# Side-chain swaps in a nanobody against mycoredoxin

A loop tryptophan, next to a cysteine, is the most distinctive residue of this site on the target, mycoredoxin. All structures and binding outcomes here come from computer models of the complex, not from measurement.

Target sequence: MSIASIDTYTPAAGSVTMFSTGWCGYCKRLKSQLDAQGIAYTEVNIEEVDGTAELVASVNGGNQTVPTLIFPDGSTATNPSAREVSERIG

Starting nanobody: EVQLVESGGGVVQPGGSLRLSCAASGFTFSITPEYWYRQAAGIERELIASIKEDGSTNYADSVKGRFTISRDNSENTMYLQMNSLRAEDTGLYYCVKAYEDYGIPPGFTYVWGQGTLVTVSS

In silico complex, binder last:
């Protein structure tokens, strides 16, 4: 039985969930870009929240890769551009 | 092939010492945190030691003063020195590090070793 699932982390319309770490430069750059555009996100640190590294692996072909985002429609993207995020949250 | 390979596990008596090594292949060490986890049978794995990108270290209370994490970035290797071993230290020990994955799109991907068994028994 999985504790973590996409449904648990699927965000409300207009926002995204970002799986990250505190040291990841790609994560920091994307957050800065989302902040500049006023895009809401919930950050989940996979080193701190049990089960989330495995969840990330489940949508990345087995790889625990950050950053990984979940969009309101339940779809995911690995390290998308801020433009792609803006377009997909509608 | 991106791998971390642990070595140095074995059977020791209480009070003994072991030095675990973790060698990287298929990627170049970058400045990211490095971790040692352990897992005893029937228990969730436990983070026991970390060394951050700035070189600072942190240890679980259960191993403080007995275990020392270190790394040699020029050799793509990290280490765990384990002293004053106890029966409760028995378990499978894993090293973990993220590498910069230059795929499309790029990111940081965690790699785990397969584990090396440490058995502390009288």
């Amino acid at each position: 039985m999985s504790i973590a699932s996409i449904d648990t982390y699927t965000p409300a319309a207009g926002s995204v969930t970002m799986f990250s770490t505190g040291w990841c430069g790609y994560c920091k750059r994307l957050k800065s870009q989302l902040d500049a555009q006023g895009i809401a996100y919930t950050e989940v640190n996979i080193e701190e929240v049990d089960g989330t590294a495995e969840l990330v692996a489940s949508v990345n072909g087995g790889n625990q890769t950050v950053p990984t985002l979940i969009f309101p429609d339940g779809s995911t993207a690995t390290n998308p551009s801020a433009r792609e995020v803006s377009e997909r949250i509608g | 092939e991106v791998q971390l390979v642990e070595s140095g596990g074995g059977v020791v008596q209480p009070g003994g010492s072991l030095r675990l090594s973790c060698a990287a292949s298929g990627f170049t060490f970058s400045i990211t945190p490095e971790y040692w986890y352990r897992q005893a049978a029937g228990i969730e794995r436990e983070l026991i030691a970390s060394i951050k990108e700035d070189g600072s270290t942190n240890y679980a209370d259960s191993v403080k003063g007995r275990f020392t994490i270190s790394r040699d970035n020029s050799e793509n290797t990290m280490y765990l020195q384990m002293n004053s071993l106890r029966a409760e230290d028995t378990g499978l020990y894993y090293c973990v590090k993220a590498y910069e994955d230059y795929g499309i799109p790029p990111g940081f991907t965690y790699v785990w070793g397969q584990g090396t068994l440490v058995t502390v028994s009288s």

Numbering runs sequentially along each chain, and residues belong to the binder unless assigned to the target. Initially, the binding loops CDR1 and CDR3 meet at target W23, and CDR3 also reaches target Y26, N63 to V66, T78 and N79. Each step modifies the parent, the best design so far.

## E to W at position 53, T to S at position 109

E53 in CDR2 grazes target W23, while T109 in CDR3 rests against target N63 and hydrogen-bonds to target T65. The swaps are expected to reduce affinity. No reliable pose emerges, so the cost could lie in tryptophan's bulk or the loss of threonine's methyl group.

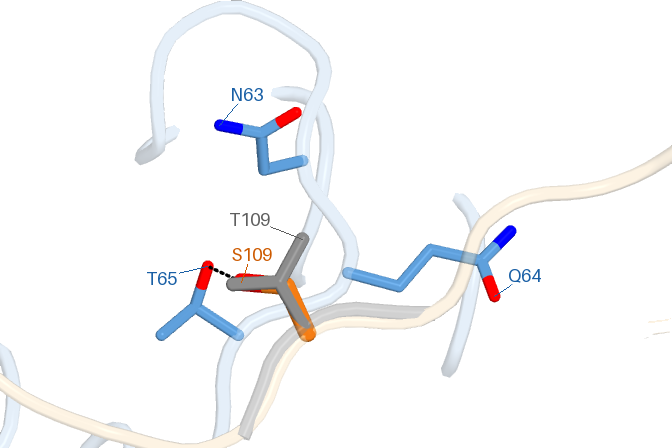
T to S at position 109 beside target N63, Q64 and T65, with the old side chain gray, the new orange and the target blue. Each close-up shows one of several predicted models, with close polar atoms joined by dashes; some don't hold up in repeat predictions, and the text doesn't count them.

## A to P at position 98, Y to T at position 110

In CDR3, A98 contacts target W23. Y110 lies against target T21, W23, I46, E47 and Q64, hydrogen-bonding to E47 and pairing backbones with Q64. Predicted binding is far weaker. The variant's placement is uncertain, but threonine probably cannot fill the ring's space, and proline may distort the loop.

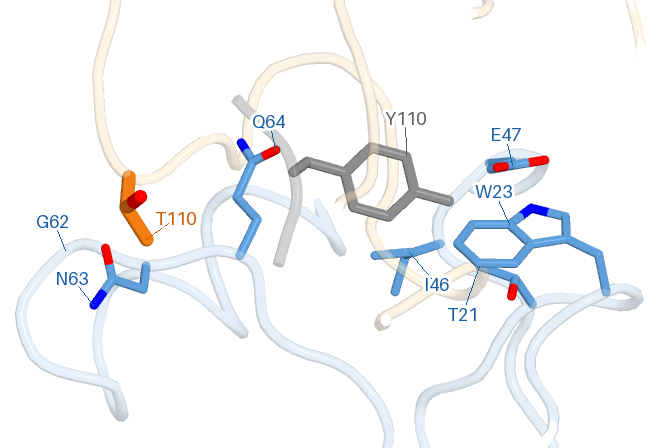
Y to T at position 110, overlaid on the parent's pose near target W23, I46 and E47.

## P to L at position 33, Y to F at position 102, Y to N at position 110

P33 in CDR1 sits against target W23, Y102 in CDR3 brushes target Y26, and Y110 spans target W23 and E47. This variant is a poorer predicted binder, without a dependable pose. Losing the broad contacts of Y110 is a plausible cause, though no swap is isolated.

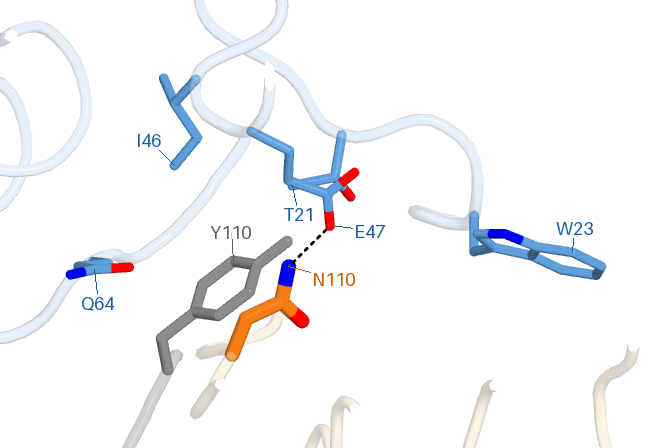
Y to N at position 110 near target W23, E47 and Q64.

## Y to W at position 102, F to W at position 108

Y102 only skims target Y26, whereas F108 in CDR3 nestles among target W23, C24 and Y26 and pairs backbones with target V66. The calculation disfavors the swaps. New contacts are unresolved, but tryptophan may be too large for the space phenylalanine occupies.

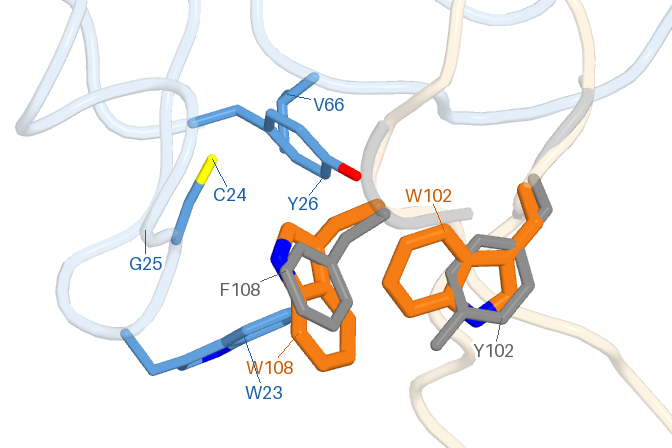
Tryptophan swaps at positions 102 and 108, with target W23, C24 and Y26.

## P to L at position 105, G to M at position 107

Within CDR3, P105 leans on target T78 and N79, and G107 lightly touches target Y26, T65 and V66. The variant is expected to be a much weaker binder and cannot be placed reliably. Replacing both a rigid proline and a flexible glycine may reshape the loop.

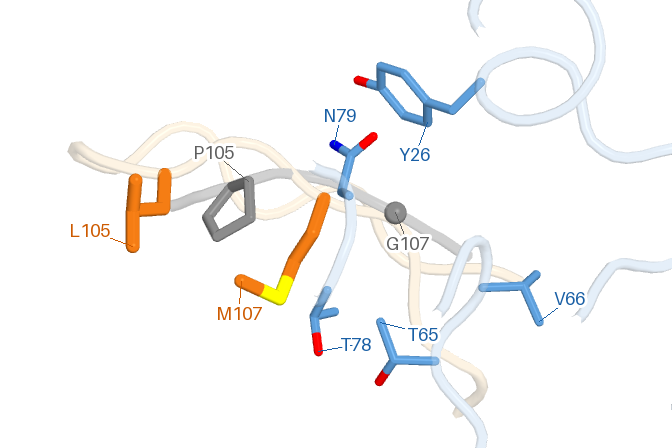
Swaps to L105 and M107 near target Y26, T65, T78 and N79.

## Y to A at position 35, T to Y at position 109

Y35 in CDR1 hydrogen-bonds to target E47, and T109 to target T65. Predicted binding is much weaker, and the pose is uncertain. Alanine cannot supply the bond to target E47, and tyrosine may crowd position 109.

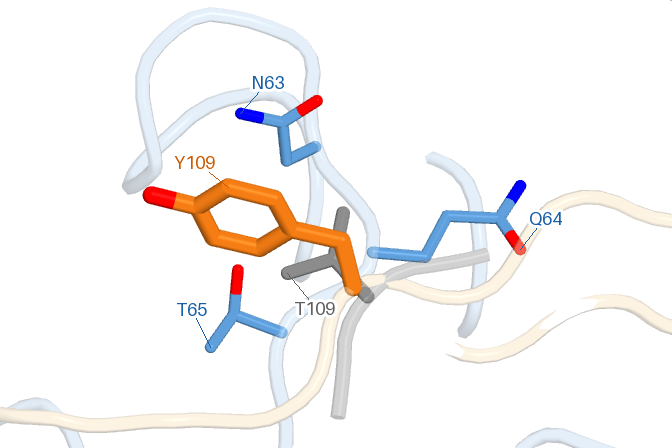
T to Y at position 109 beside target N63, Q64 and T65.

## A to I at position 98, G to A at position 107

A98 offers target W23 only a methyl group, and G107 grazes target Y26, T65 and V66. The swaps are expected to enhance affinity greatly, and this design becomes the parent. I98 still meets target W23, A107 adds a light touch on target T78, and Y35 gains a hydrogen bond to target W23. Isoleucine may cover the indole ring better while alanine stiffens the loop, but their contributions are not separated.

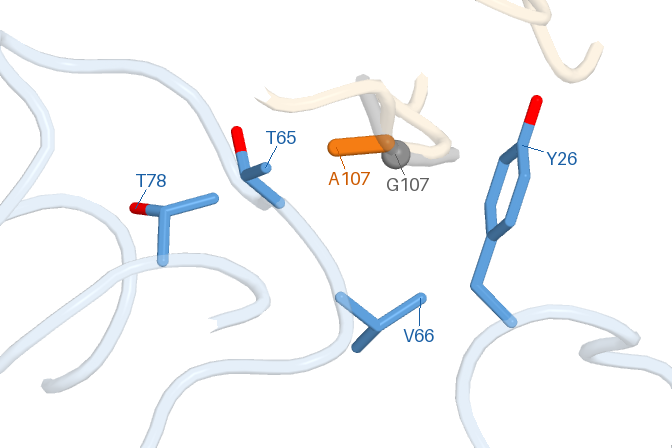
G to A at position 107 near target Y26, T65, V66 and T78.

## K to S at position 52, I to P at position 104, P to H at position 105

K52 in CDR2 and I104 in CDR3 make no lasting target contact, while P105 rests on target T78 and N79. The result is a better predicted binder, and all three swaps carry forward. H105 hydrogen-bonds to the backbone of target N79, which may explain the gain. S52 and P104 remain uninvolved in contacts but could influence loop shape.

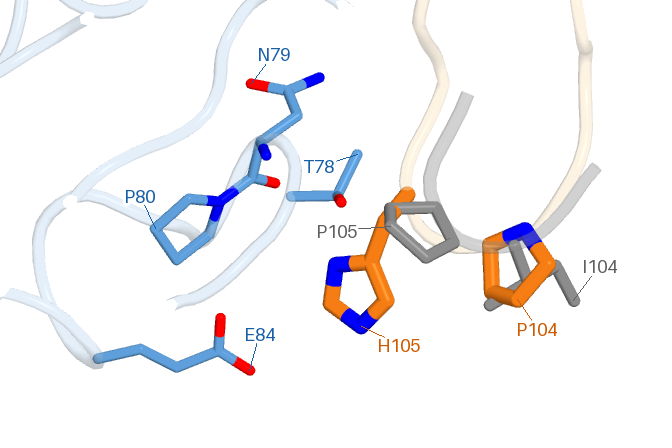
Swaps to P104 and H105, with target T78, N79 and P80.

## H to V at position 105, P to N at position 106

H105 bonds to the backbone of target N79. Its CDR3 neighbor P106 lies against target Y26 and bonds through its own backbone to target N79. The calculation strongly disfavors this pair. N106 preserves proline's contacts, but V105 trades the hydrogen bond for packing against target T78. The lost bond or a looser loop could be responsible.

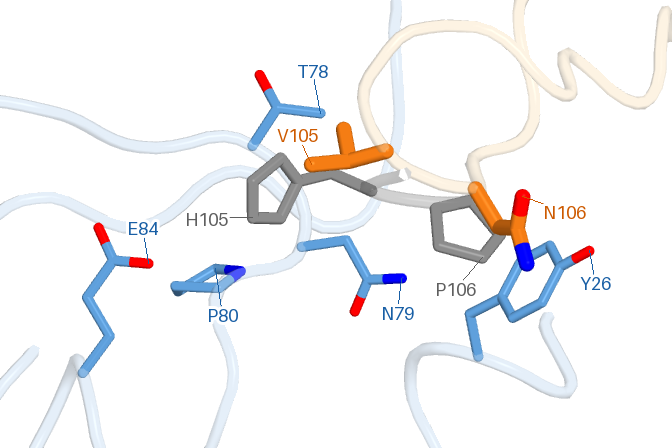
Swaps to V105 and N106 near target Y26, T78 and N79.

## H to Y at position 105, P to A at position 106

In the parent, H105 and P106 both engage target N79, and P106 also meets target Y26. Predicted binding is again far weaker. Y105 settles against target T78 without histidine's bond, while A106 keeps proline's contacts. This again suggests that the bond, proline's rigidity or both matter.

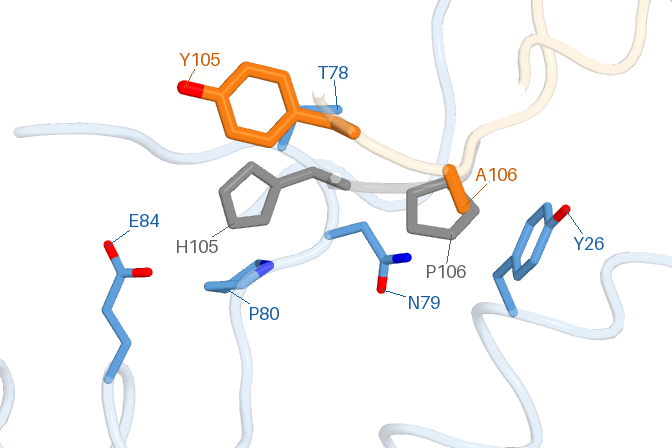
Swaps to Y105 and A106 near target Y26, T78 and N79.

## I to A at position 98, A to G at position 107

I98 contacts target W23, and A107 skims target Y26, T65, V66, P67 and T78. Restoring the starting residues is expected to reduce affinity sharply. A98 still meets target W23, but G107 no longer reaches target T78, and H105 exchanges its bond to target N79 for packing against that threonine. The I98 and A107 pair may therefore help position the loop.

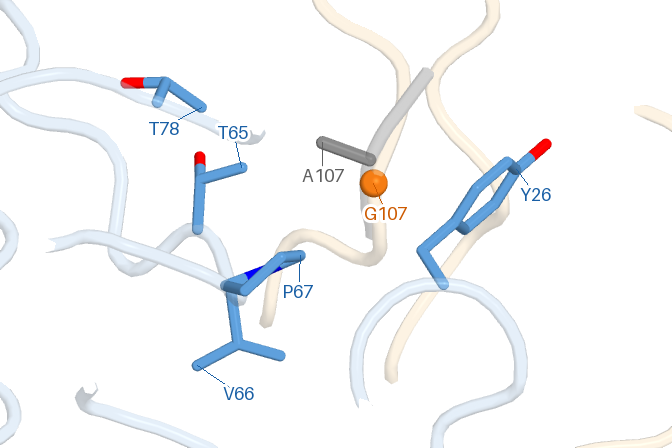
A to G at position 107 near target Y26, T65, V66 and T78.

## P to F at position 33, F to L at position 108

P33 and F108 both press against target W23, with F108 also reaching target C24 and Y26. The variant is a far poorer predicted binder, with no trustworthy pose. Leucine may fit the aromatic surroundings less well, or F33 may crowd the tryptophan.

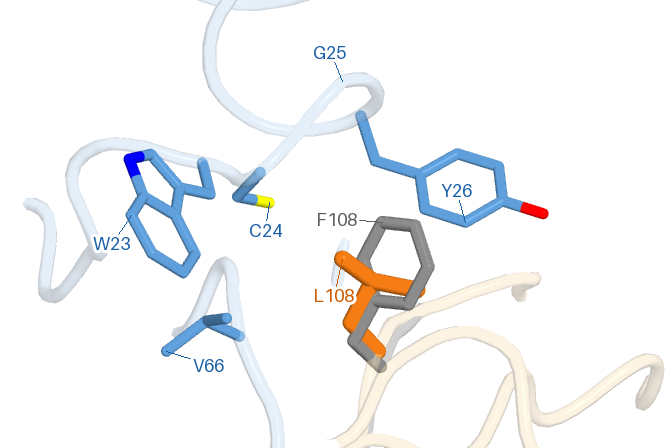
F to L at position 108 among target W23, C24 and Y26.

## T to Y at position 109, Y to K at position 110

T109 engages target N63 and T65, and Y110 covers target W23, I46, E47 and Q64. The calculation heavily disfavors the swaps and leaves the contacts unresolved. Crowding at position 109 and ring loss at position 110 are both consistent with earlier steps.

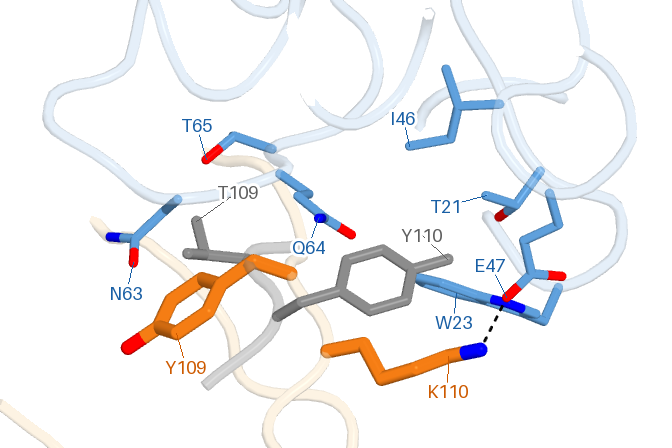
Swaps to Y109 and K110 near target W23, E47, N63 and T65.

## E to D at position 53, H to N at position 105

E53 brushes target W23, and H105 bonds to the backbone of target N79. Predicted binding is essentially unchanged, so the parent stays. D53 and N105 reproduce those contacts, suggesting that an amide can stand in for histidine as a hydrogen-bond partner.

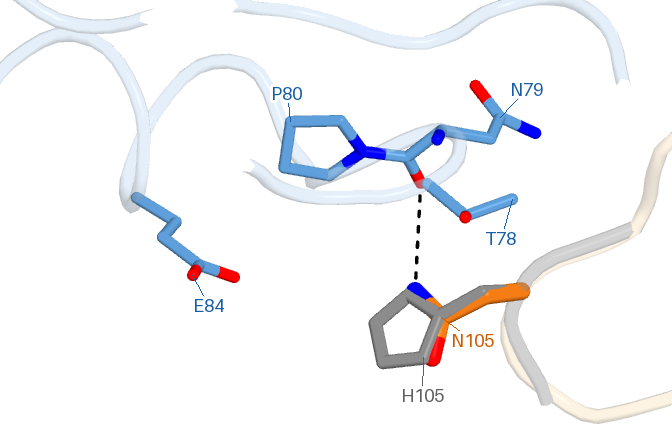
H to N at position 105 beside target T78, N79 and P80.

## Y to H at position 35, F to W at position 108

Y35 hydrogen-bonds to target W23 and E47, and F108 sits among target W23, C24 and Y26. This is expected to be a much weaker binder. No pose is convincing, but histidine may be too short for tyrosine's bonds, and tryptophan may again be oversized.

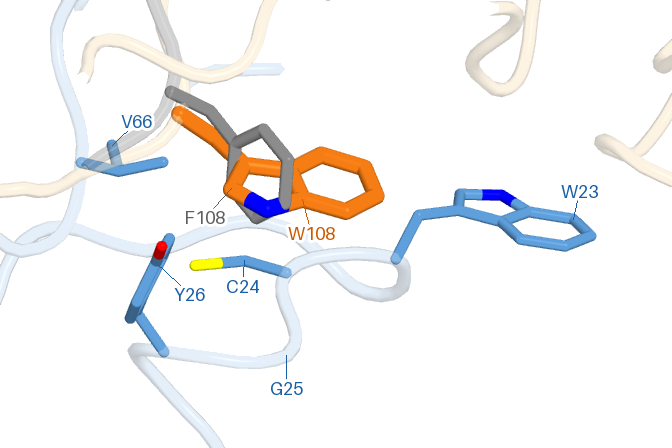
F to W at position 108 among target W23, C24 and Y26.

## T to L at position 32, T to I at position 109

T32 in CDR1 has no persistent contact in this parent, while T109 touches target N63 and bonds to target T65. Predicted binding is stronger, and both swaps are kept. L32 now lies against target W23, and I109 against target N63 and T65. Added nonpolar contact, from either or both, apparently outweighs the lost hydrogen bond.

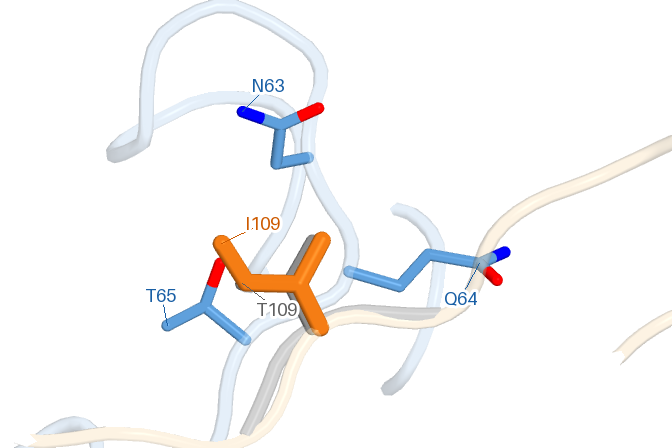
T to I at position 109 beside target N63, Q64 and T65.

## E to I at position 53, A to Y at position 107

E53 grazes target W23, and A107 lightly meets target Y26, T65, V66 and T78. The calculation shows no clear preference, and the parent is retained. I53 packs against target W23, Y107 against target T65 and T78, and F108 against target V66. These added contacts do not explain the unchanged outcome.

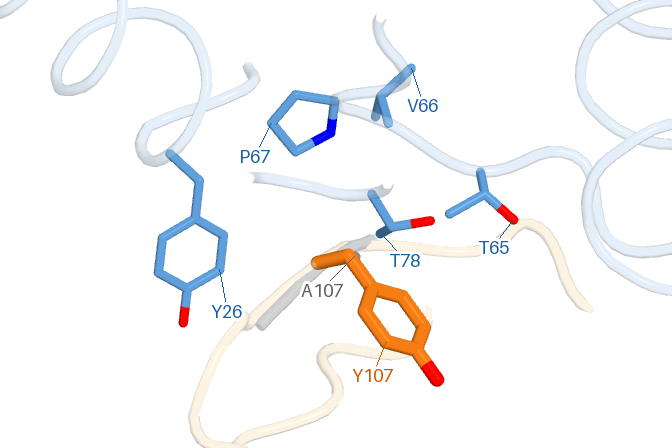
A to Y at position 107 near target T65, V66 and T78.

## I to V at position 109, Y to K at position 110

I109 rests on target N63 and T65, and Y110 on target W23, I46, E47 and Q64. The swaps are expected to reduce affinity greatly. V109 keeps isoleucine's partners. K110 retains the backbone bond and forms a salt bridge with target E47, but loses the ring's packing, which a charge pair probably cannot replace.

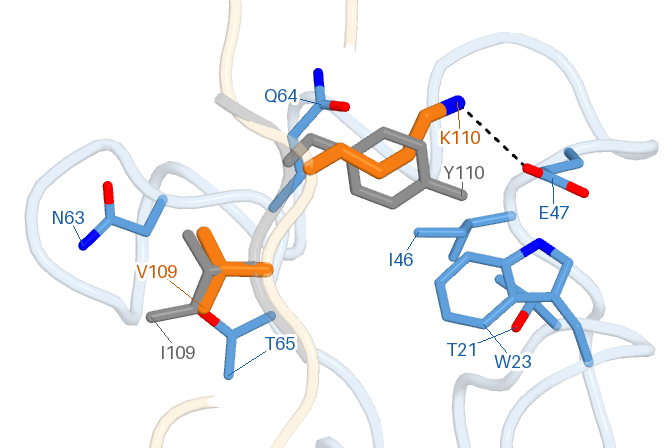
Swaps to V109 and K110 near target W23, E47, N63 and Q64.

## The resulting design and the target's preferences

The best design, a far better predicted binder than the start, carries L32, S52, I98, P104, H105, A107 and I109.

Final sequence: EVQLVESGGGVVQPGGSLRLSCAASGFTFSILPEYWYRQAAGIERELIASISEDGSTNYADSVKGRFTISRDNSENTMYLQMNSLRAEDTGLYYCVKIYEDYGPHPAFIYVWGQGTLVTVSS

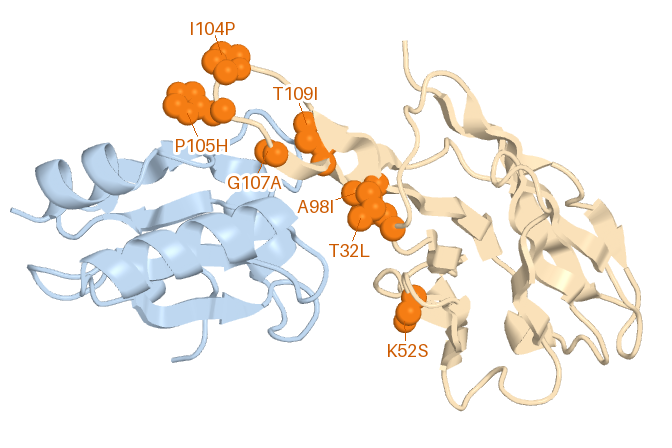
The final complex, with the target pale blue, the binder pale orange and changed side chains as orange spheres.

The predictions favor surrounding target W23 with nonpolar and aromatic side chains: L32, P33, I98, F108 and Y110. F108 and Y110 also pair backbones with target V66 and Q64, while Y35 and Y110 hydrogen-bond to target E47. Favored designs have a branched nonpolar residue at position 109, proline at 106, and histidine or asparagine at 105 to reach the backbone of target N79. Alanine at 107 is favored alongside I98, although positions 53 and 107 can accept other side chains.

The predictions disfavor variants that replace Y35, Y110, P33 or P106, resize F108, or put tyrosine at 109. Because swaps always come in groups, these preferences for individual positions remain inferences.